Side-chain replacements in a minibinder against a bacterial thioredoxin family protein

The target was a bacterial thioredoxin family protein with this sequence: MKFVELKSQEMLEELKKEGKYLLYFKTSTCNVCDVMQEKIKEKFEDIDLSMGLVQIETMPALRGQYLVFSGPTLLVFDGEKEIHRESRFIELDRLERVLDLWLS

The starting minibinder had this sequence: GSEELEEFFRERLEEAFDYLDENRPDLSEFIKMQIALDAVADSADGFPDEAADELFKVVFDKFEDKEENDEPITDEDLEELARLMREFYEKNQ

In silico complex, binder last:
Amino acid sequence: MKFVELKSQEMLEELKKEGKYLLYFKTSTCNVCDVMQEKIKEKFEDIDLSMGLVQIETMPALRGQYLVFSGPTLLVFDGEKEIHRESRFIELDRLERVLDLWLS
Amino acid sequence: GSEELEEFFRERLEEAFDYLDENRPDLSEFIKMQIALDAVADSADGFPDEAADELFKVVFDKFEDKEENDEPITDEDLEELARLMREFYEKNQ
């Protein structure tokens, strides 16, 4: 899985052009968010998808756009459709099941 | 008391869910439930982060079958969510 740190709206629009992608929302001081991000990288190393990393302090407007109230929050997109969401507690076995079914 | 707090959470959850039904009909019921829970927990003064984290784990595990089976979130489900929110909120006051 390729991680792309999103620093602008233009980078988000480029990510959306991939059609299938993830977003990962975090705050700059969230240690749990950083630990979970590394776990996702390790577990899904071979998955051919991009995940946009959103630091809420850097792009606060995206919080309202995606209805994100807490970190970590992980979103899965198929085009314009949000197909899966996990907030605060991310269950990696559930995420794997979702991705396997979706990409099969 | 506890009954008043539970009713407060119930009303906030219902308001959030009604808003999402009207403005985000594209989202699944399970996603709307998660957003509603997150929004109400974020708006409640003094809801500790650790309690909210544990609440989310419990709720996700409890309703996971509804996600897989594309089942609706019922009024009874909202009552149970409000009860759980009250329990986790009070546990950490």
């Amino acid at each position: 899985m390729k991680f792309v740190e999103l620093k602008s709206q233009e980078m988000l629009e480029e990510l959306k052009k991939e059609g299938k992608y993830l977003l990962y929302f975090k705050t700059s001081t969230c240690n749990v968010c950083d630990v979970m991000q590394e776990k996702i990288k390790e577990k899904f190393e071979d998955i051919d998808l991009s995940m946009g990393l959103v630091q809420i302090e850097t792009m606060p407007a995206l919080r309202g756009q995606y209805l994100v109230f807490s970190g970590p929050t992980l979103l899965v997109f198929d085009g314009e459709k949000e197909i899966h969401r996990e907030s605060r507690f991310i269950e990696l076995d559930r995420l794997e099941r979702v991705l396997d079914l979706w990409l099969s | 008391g506890s009954e008043e707090l539970e009713e407060f959470f119930r009303e906030r959850l219902e308001e959030a869910f009604d808003y999402l039904d009207e403005n985000r009909p594209d989202l699944s019921e399970f996603i709307k439930m998660q957003i509603a829970l997150d929004a109400v927990a974020d708006s409640a003064d003094g809801f500790p982060d650790e309690a909210a984290d544990e609440l989310f784990k419990v709720v996700f595990d409890k309703f996971e079958d509804k996600e897989e089976n594309d089942e609706p979130i019922t009024d009874e489900d909202l009552e149970e969510l409000a009860r759980l929110m009250r329990e986790f909120y009070e546990k950490n006051q």

All structures and changes in binding came from computational prediction, and none was measured.

The first variant, with A39L and A52S in the binder, was predicted to leave binding essentially unchanged. Leucine lay against target F69 as alanine had, and S52 kept its contact with target R88 while adding a hydrogen bond to it. Binder D53 lost its salt bridge to that same arginine, so one polar interaction may simply have been traded for another. The starting design remained the running best.

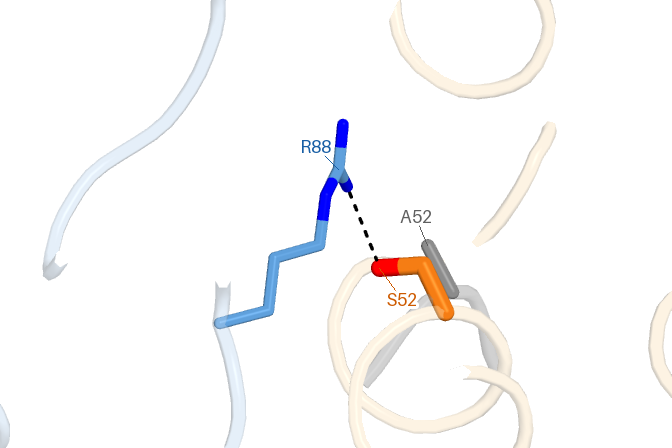
A52S beside target R88, with the old side chain in gray, the new one in orange and the target in blue. Here and below, any dashes link polar atoms that lie close in one sampled model; only those that persist from model to model count as bonds in the text.

In terms of predicted binding, D42L with F60E was a large step backward from the running best. Position 42 still met target F69. Binder F60 had rested against target E86 and R94, and the glutamate formed a salt bridge with R94 but also brought its negative charge close to E86. Binder E64 lost its own bridge to R94. Repulsion and the loss of the ring plausibly contributed, though D42L could have shared the blame.

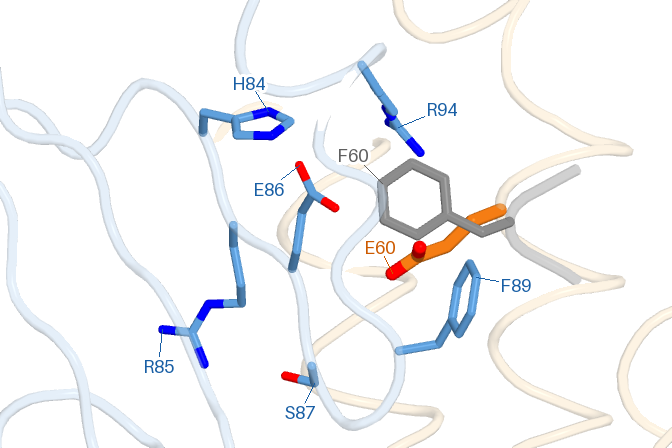
F60E among target H84, R85, E86, S87, F89 and R94.

The combination of I35Q, D49N and D53S seemed to leave computed affinity much lower. Binder I35 had nestled against target L67 and R85, while both aspartates had paired with target R88. The variant could not be placed reliably on the target, so its new contacts were unknown. It gave up hydrophobic surface and complementary charge together, and either could have mattered.

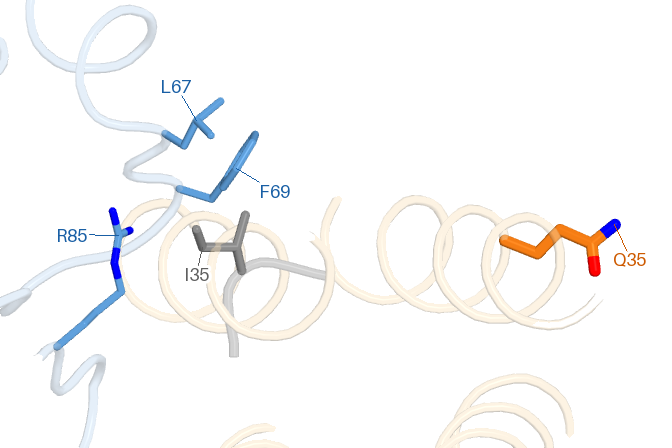
I35Q near target L67, F69 and R85, with the variant laid onto the earlier design's pose.

With I35Q, D38Y and E67D in place, the binder was predicted to fall far short of the running best, again without a dependable binding geometry. Binder D38 had touched target F69 and hydrogen-bonded to the backbone and side chain of target S70, an arrangement a bulky tyrosine would probably struggle to reproduce. The hydrophobic contact of binder I35 and the hydrogen bond from binder E67 to target H84 were also at stake.

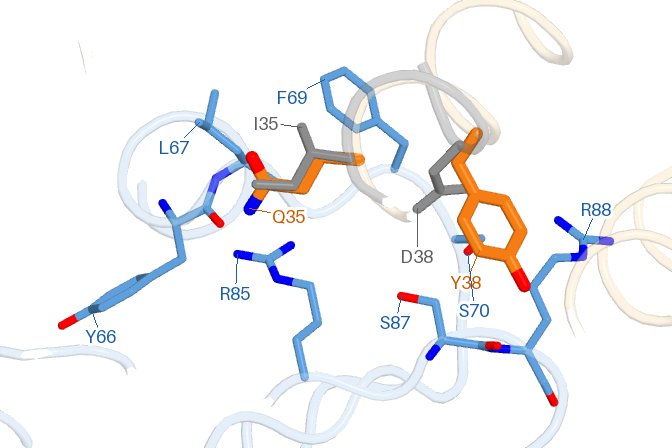
D38Y and I35Q superimposed on the earlier design's pose, near target L67, F69, S70 and R85.

Together, I31L and I35E sharply weakened modelled binding. These isoleucines sat a turn apart on the binder's second helix, I31 lying along the target strand from E82 to R85 and I35 meeting target L67 and R85. No trustworthy complex emerged. A glutamate might have been expected to suit the arginine, but burying its charge beside a leucine may have cost more than it returned.

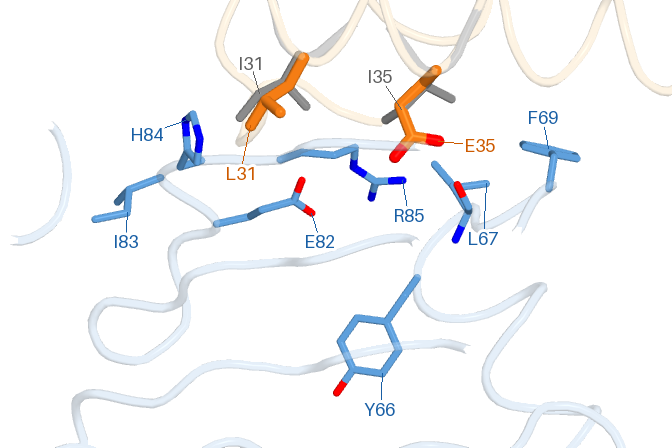
I31L and I35E overlaid on the earlier design's pose, with target L67, F69 and E82 through R85.

For predicted binding, the set E14I, Q34E and F60Q was an improvement over the running best. Position 14, on the first helix, had no persistent target contact before or after. Position 34 exchanged a hydrogen bond to the backbone of target R85 for glancing contacts along R85 to S87. Q60 gave up the phenylalanine's packing and hydrogen-bonded to the backbone of target F89. Unlike the glutamate tried there earlier, glutamine can donate a hydrogen bond and brings no charge toward target E86, which may have helped, although no replacement was isolated. Binder E64 and E67 lost their links to target R94 and H84, respectively. All three replacements were carried forward.

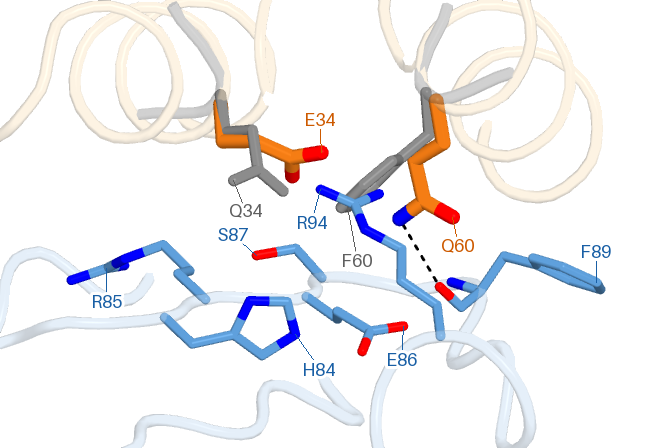
F60Q and Q34E facing target H84 through S87, F89 and R94.

It appeared that L20G, R24S and I31L left predicted affinity far lower, and the binder's position on the target became uncertain. Binder L20 and R24 had only grazed target L67, whereas I31 had lain along the target strand. Glycine may have destabilized the first helix, or leucine may have fitted the strand poorly.

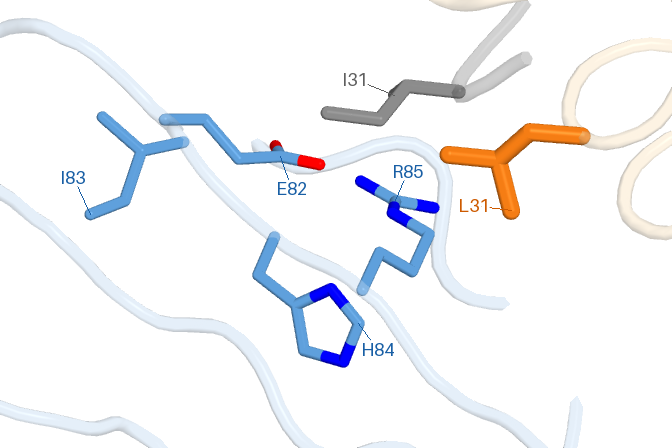
I31L alongside target E82, I83, H84 and R85.

Carrying I31L and I35V, the binder was computed to underperform the running best by a wide margin. L31 still reached target I83, H84 and R85 but no longer E82, and V35 kept the isoleucine's partners, target L67 and R85. Binder R24 now paired with target E82 while approaching the like charge of R85. So large a loss from such conservative replacements suggested that this patch depended on side-chain shape as well as hydrophobicity.

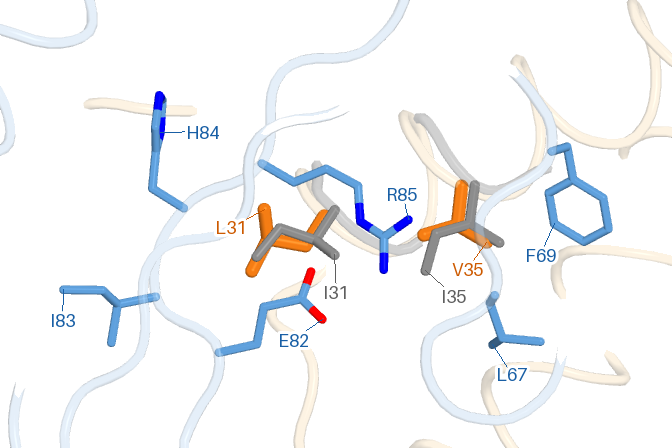
I31L and I35V against target L67, F69 and E82 through R85.

The pair F30A and D38E was predicted to weaken binding greatly. Binder F30 had brushed target R94, and alanine made no lasting contact. E38 still hydrogen-bonded to target S70 and gained a salt bridge to R88, but lacked the aspartate's hydrogen bonds to the backbone of target F69 and S70. Among other rearrangements, binder D49 lost its bridge to target R88 and binder A52 its contact there. The extra methylene may have carried the carboxylate past its best position against the target loop.

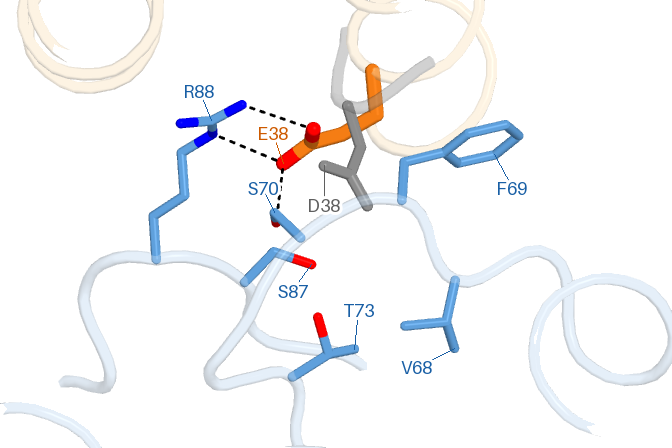
D38E with target V68, F69, S70, T73, S87 and R88.

In modelled binding, L20W, I31L and D42S amounted to a major setback from the running best. Serine could not preserve the salt bridge that binder D42 now made with target R63, tryptophan added bulk near target L67, and position 31 again lost its isoleucine. With no reliable structure of the complex, these possible causes could not be separated.

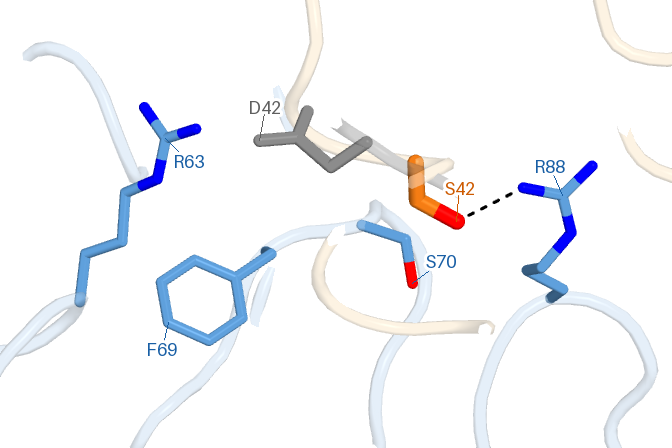
D42S near target R63, F69, S70 and R88.

The replacements D49N, F56M and E67T seemed to leave expected affinity about where it was. Methionine covered target S87 and R88 as phenylalanine had. N49 retained only a faint contact with target R88, and T67 lost the salt bridge that E67 had been making with target R94. Those bridges looked dispensable, though new contacts from binder F30 and E34 to the target strand may have compensated. The variant was not kept.

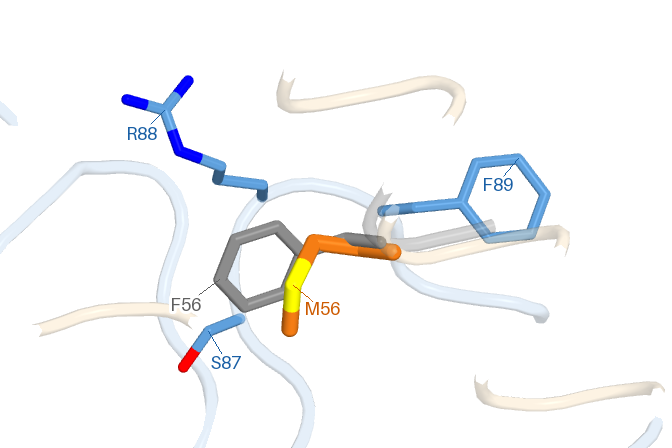
F56M beside target S87, R88 and F89.

With L20V, F56W and E67F, the binder trailed the running best badly in the prediction. Tryptophan lay against target R88 and F89 rather than S87 and R88, F67 met target H84 and R94, and V20 lost touch with target L67. Binder I31, although unchanged, came away from target E82 and I83. The larger rings may have shifted the binder off part of that strand, or the smaller residue at 20 may have altered its support.

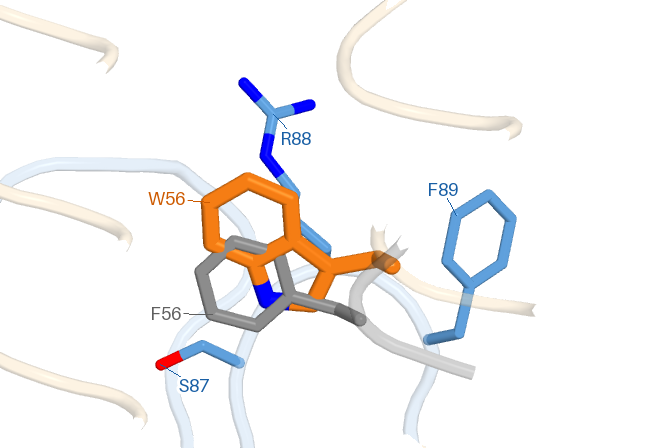
F56W next to target S87, R88 and F89.

Introducing I31E and A39V severely weakened computed binding and left no well-defined complex. Binder position 39, beside target F69, had earlier accepted leucine, so suspicion fell more on I31E, which would put a carboxylate near target E82 in place of a broad hydrophobic contact. Valine is less comfortable than alanine in a helix, however, and could have contributed.

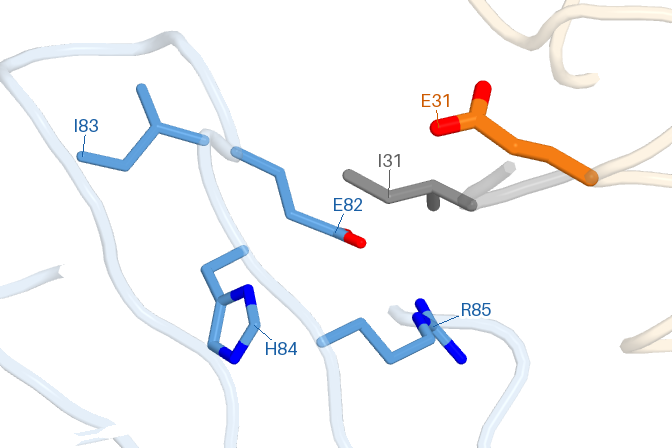
I31E by target E82, I83, H84 and R85.

As far as predicted binding went, L20K, D42V and E64D were a long step back from the running best. V42 stayed against target F69 but lost the salt bridge to R63, the shorter D64 no longer reached target R97, and K20 made no persistent contact. The lost bridges offered one explanation. Another was that L20, despite its marginal contact with the target, helped hold the binder's helices together.

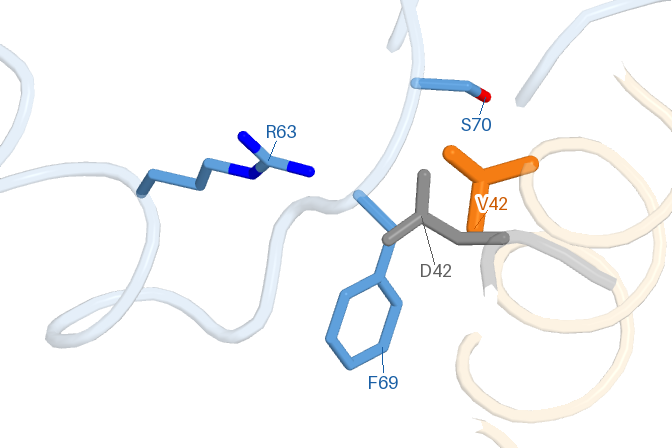
D42V with target R63, F69 and S70.

It seemed that A41V and E67L left predicted affinity higher. V41 just reached target R88, where alanine had made no regular contact, while L67 gave up the salt bridge to target R94 and found no new partner. Elsewhere, binder F30 settled against target H84 and binder E34 against target R85 and E86, and binder D42 lost its bridge to target R63. The replaced residues' own contacts did not explain the gain, which may have come from better seating of the second helix. This variant became the running best.

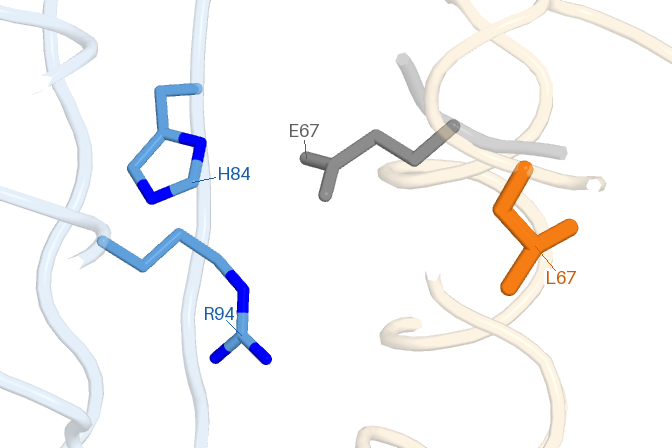
E67L near target H84 and R94.

Once D53A and E64R were in place, the binder was predicted to roughly match the running best, which was retained. Binder positions 53 and 49 both lost their salt bridges to target R88, but binder D38 picked one up. R64 faced the like charges of target R94 and R97, the glutamate's former partners, yet found target E91. In both regions a new pairing may have offset the losses.

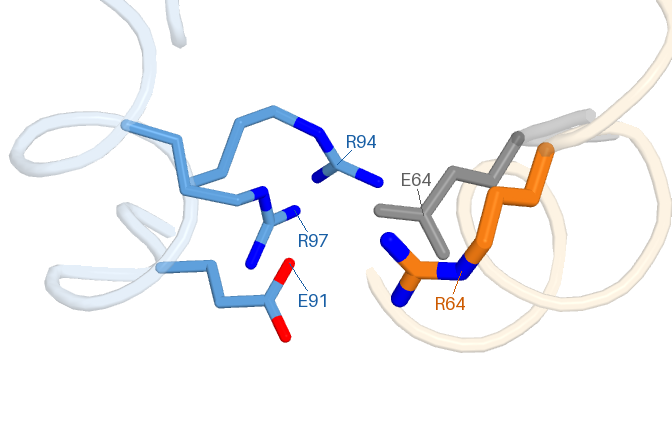
E64R among target E91, R94 and R97.

Combining D42A with D53A left modelled binding about the same, and neither was adopted. The aspartates had met target F69 and R88, respectively, whereas the alanines only skimmed the surface. Binder D38 again formed a salt bridge with target R88, and binder V41 made fuller contact with it, suggesting that this flexible arginine could be satisfied in more than one way.

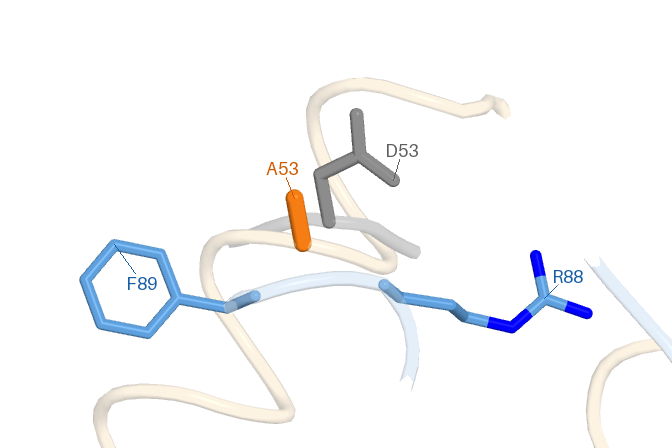
D53A beside target R88 and F89.

In terms of computed binding, E64R with L81A was neither a clear gain nor a clear loss, so the running best stood. R64 once more paired with target E91 while lying near R94 and R97, and binder D42 regained its bridge to target R63. Position 81, on the binder's fourth helix, made no sustained target contact as either residue. Tolerance of this charge reversal made the lost bridge of E64D a less convincing cause of that earlier setback.

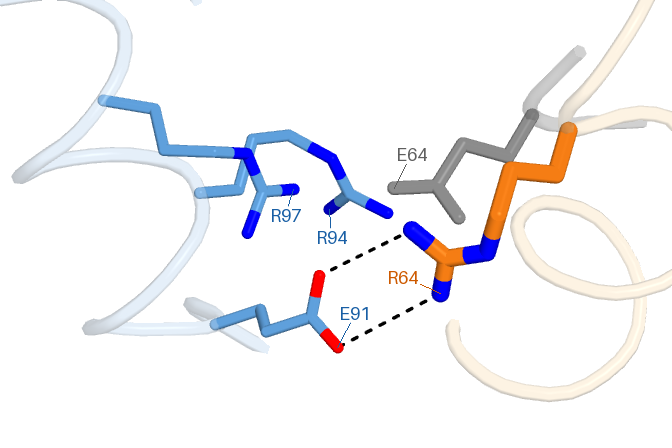
E64R with target E91, R94 and R97 around it.

The set D42A, D45E and P48E appeared to leave predicted affinity much where it was and was not carried forward. A42 kept only a light touch on target F69, and binder loop positions 45 and 48 had no stable target contact before or after. Aspartate at 42 therefore looked unnecessary in this background, and the earlier losses involving that position may have owed more to the accompanying replacements.

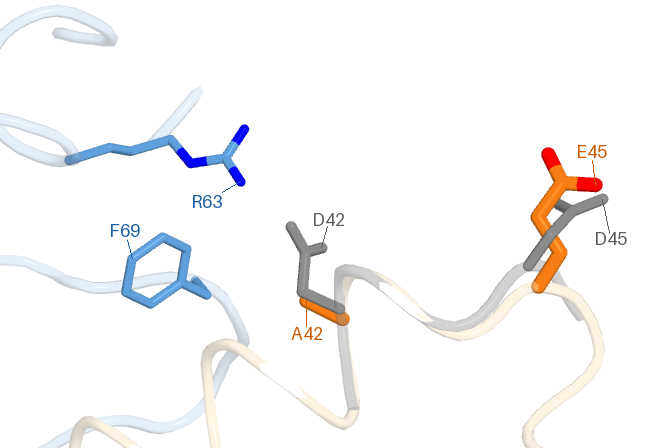
D42A and D45E shown with target R63 and F69.

The best design overall carried E14I, Q34E, A41V, F60Q and E67L. It was predicted to bind better than the starting design, with a confidently modelled interface, and had this sequence: GSEELEEFFRERLIEAFDYLDENRPDLSEFIKMEIALDAVVDSADGFPDEAADELFKVVQDKFEDKLENDEPITDEDLEELARLMREFYEKNQ

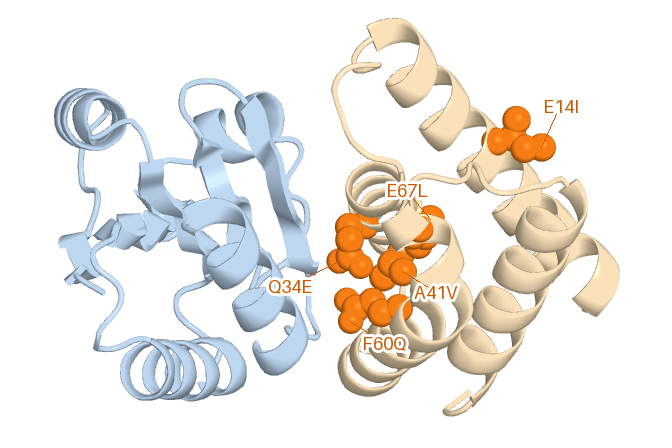
The whole final complex, with the target in pale blue, the binder in pale orange and side chains that differ from the start as orange spheres.

The predictions favored a binder anchored by its second helix, with isoleucine at 31 along target E82 to R85, isoleucine at 35 against target L67 and R85, and a short aspartate at 38 hydrogen-bonding to the target loop at F69 and S70. Every variant that altered one of these, or binder L20, fared much worse, although each carried more than one replacement. In the best design, binder F30 and E34 extended the contact along the target strand, and V41 sat near target R88.

On the third helix, the predictions favored neutral glutamine at 60, which in the best design hydrogen-bonded to target R94 and the backbone of F89, and phenylalanine or methionine at 56 against target S87 and R88. Binder acids at 49, 53, 64 and 68 complemented target R88, R94 and R97, but the charges at 49, 53 and 64 were negotiable, as were those at 42 and 67, while 68 was never varied. The choices to avoid, judging from the variants that contained them, were polar or reshaped side chains at 31 and 35, longer ones at 38, tryptophan at 56, a negative charge at 60 beside target E86, and giving up the leucine at 20.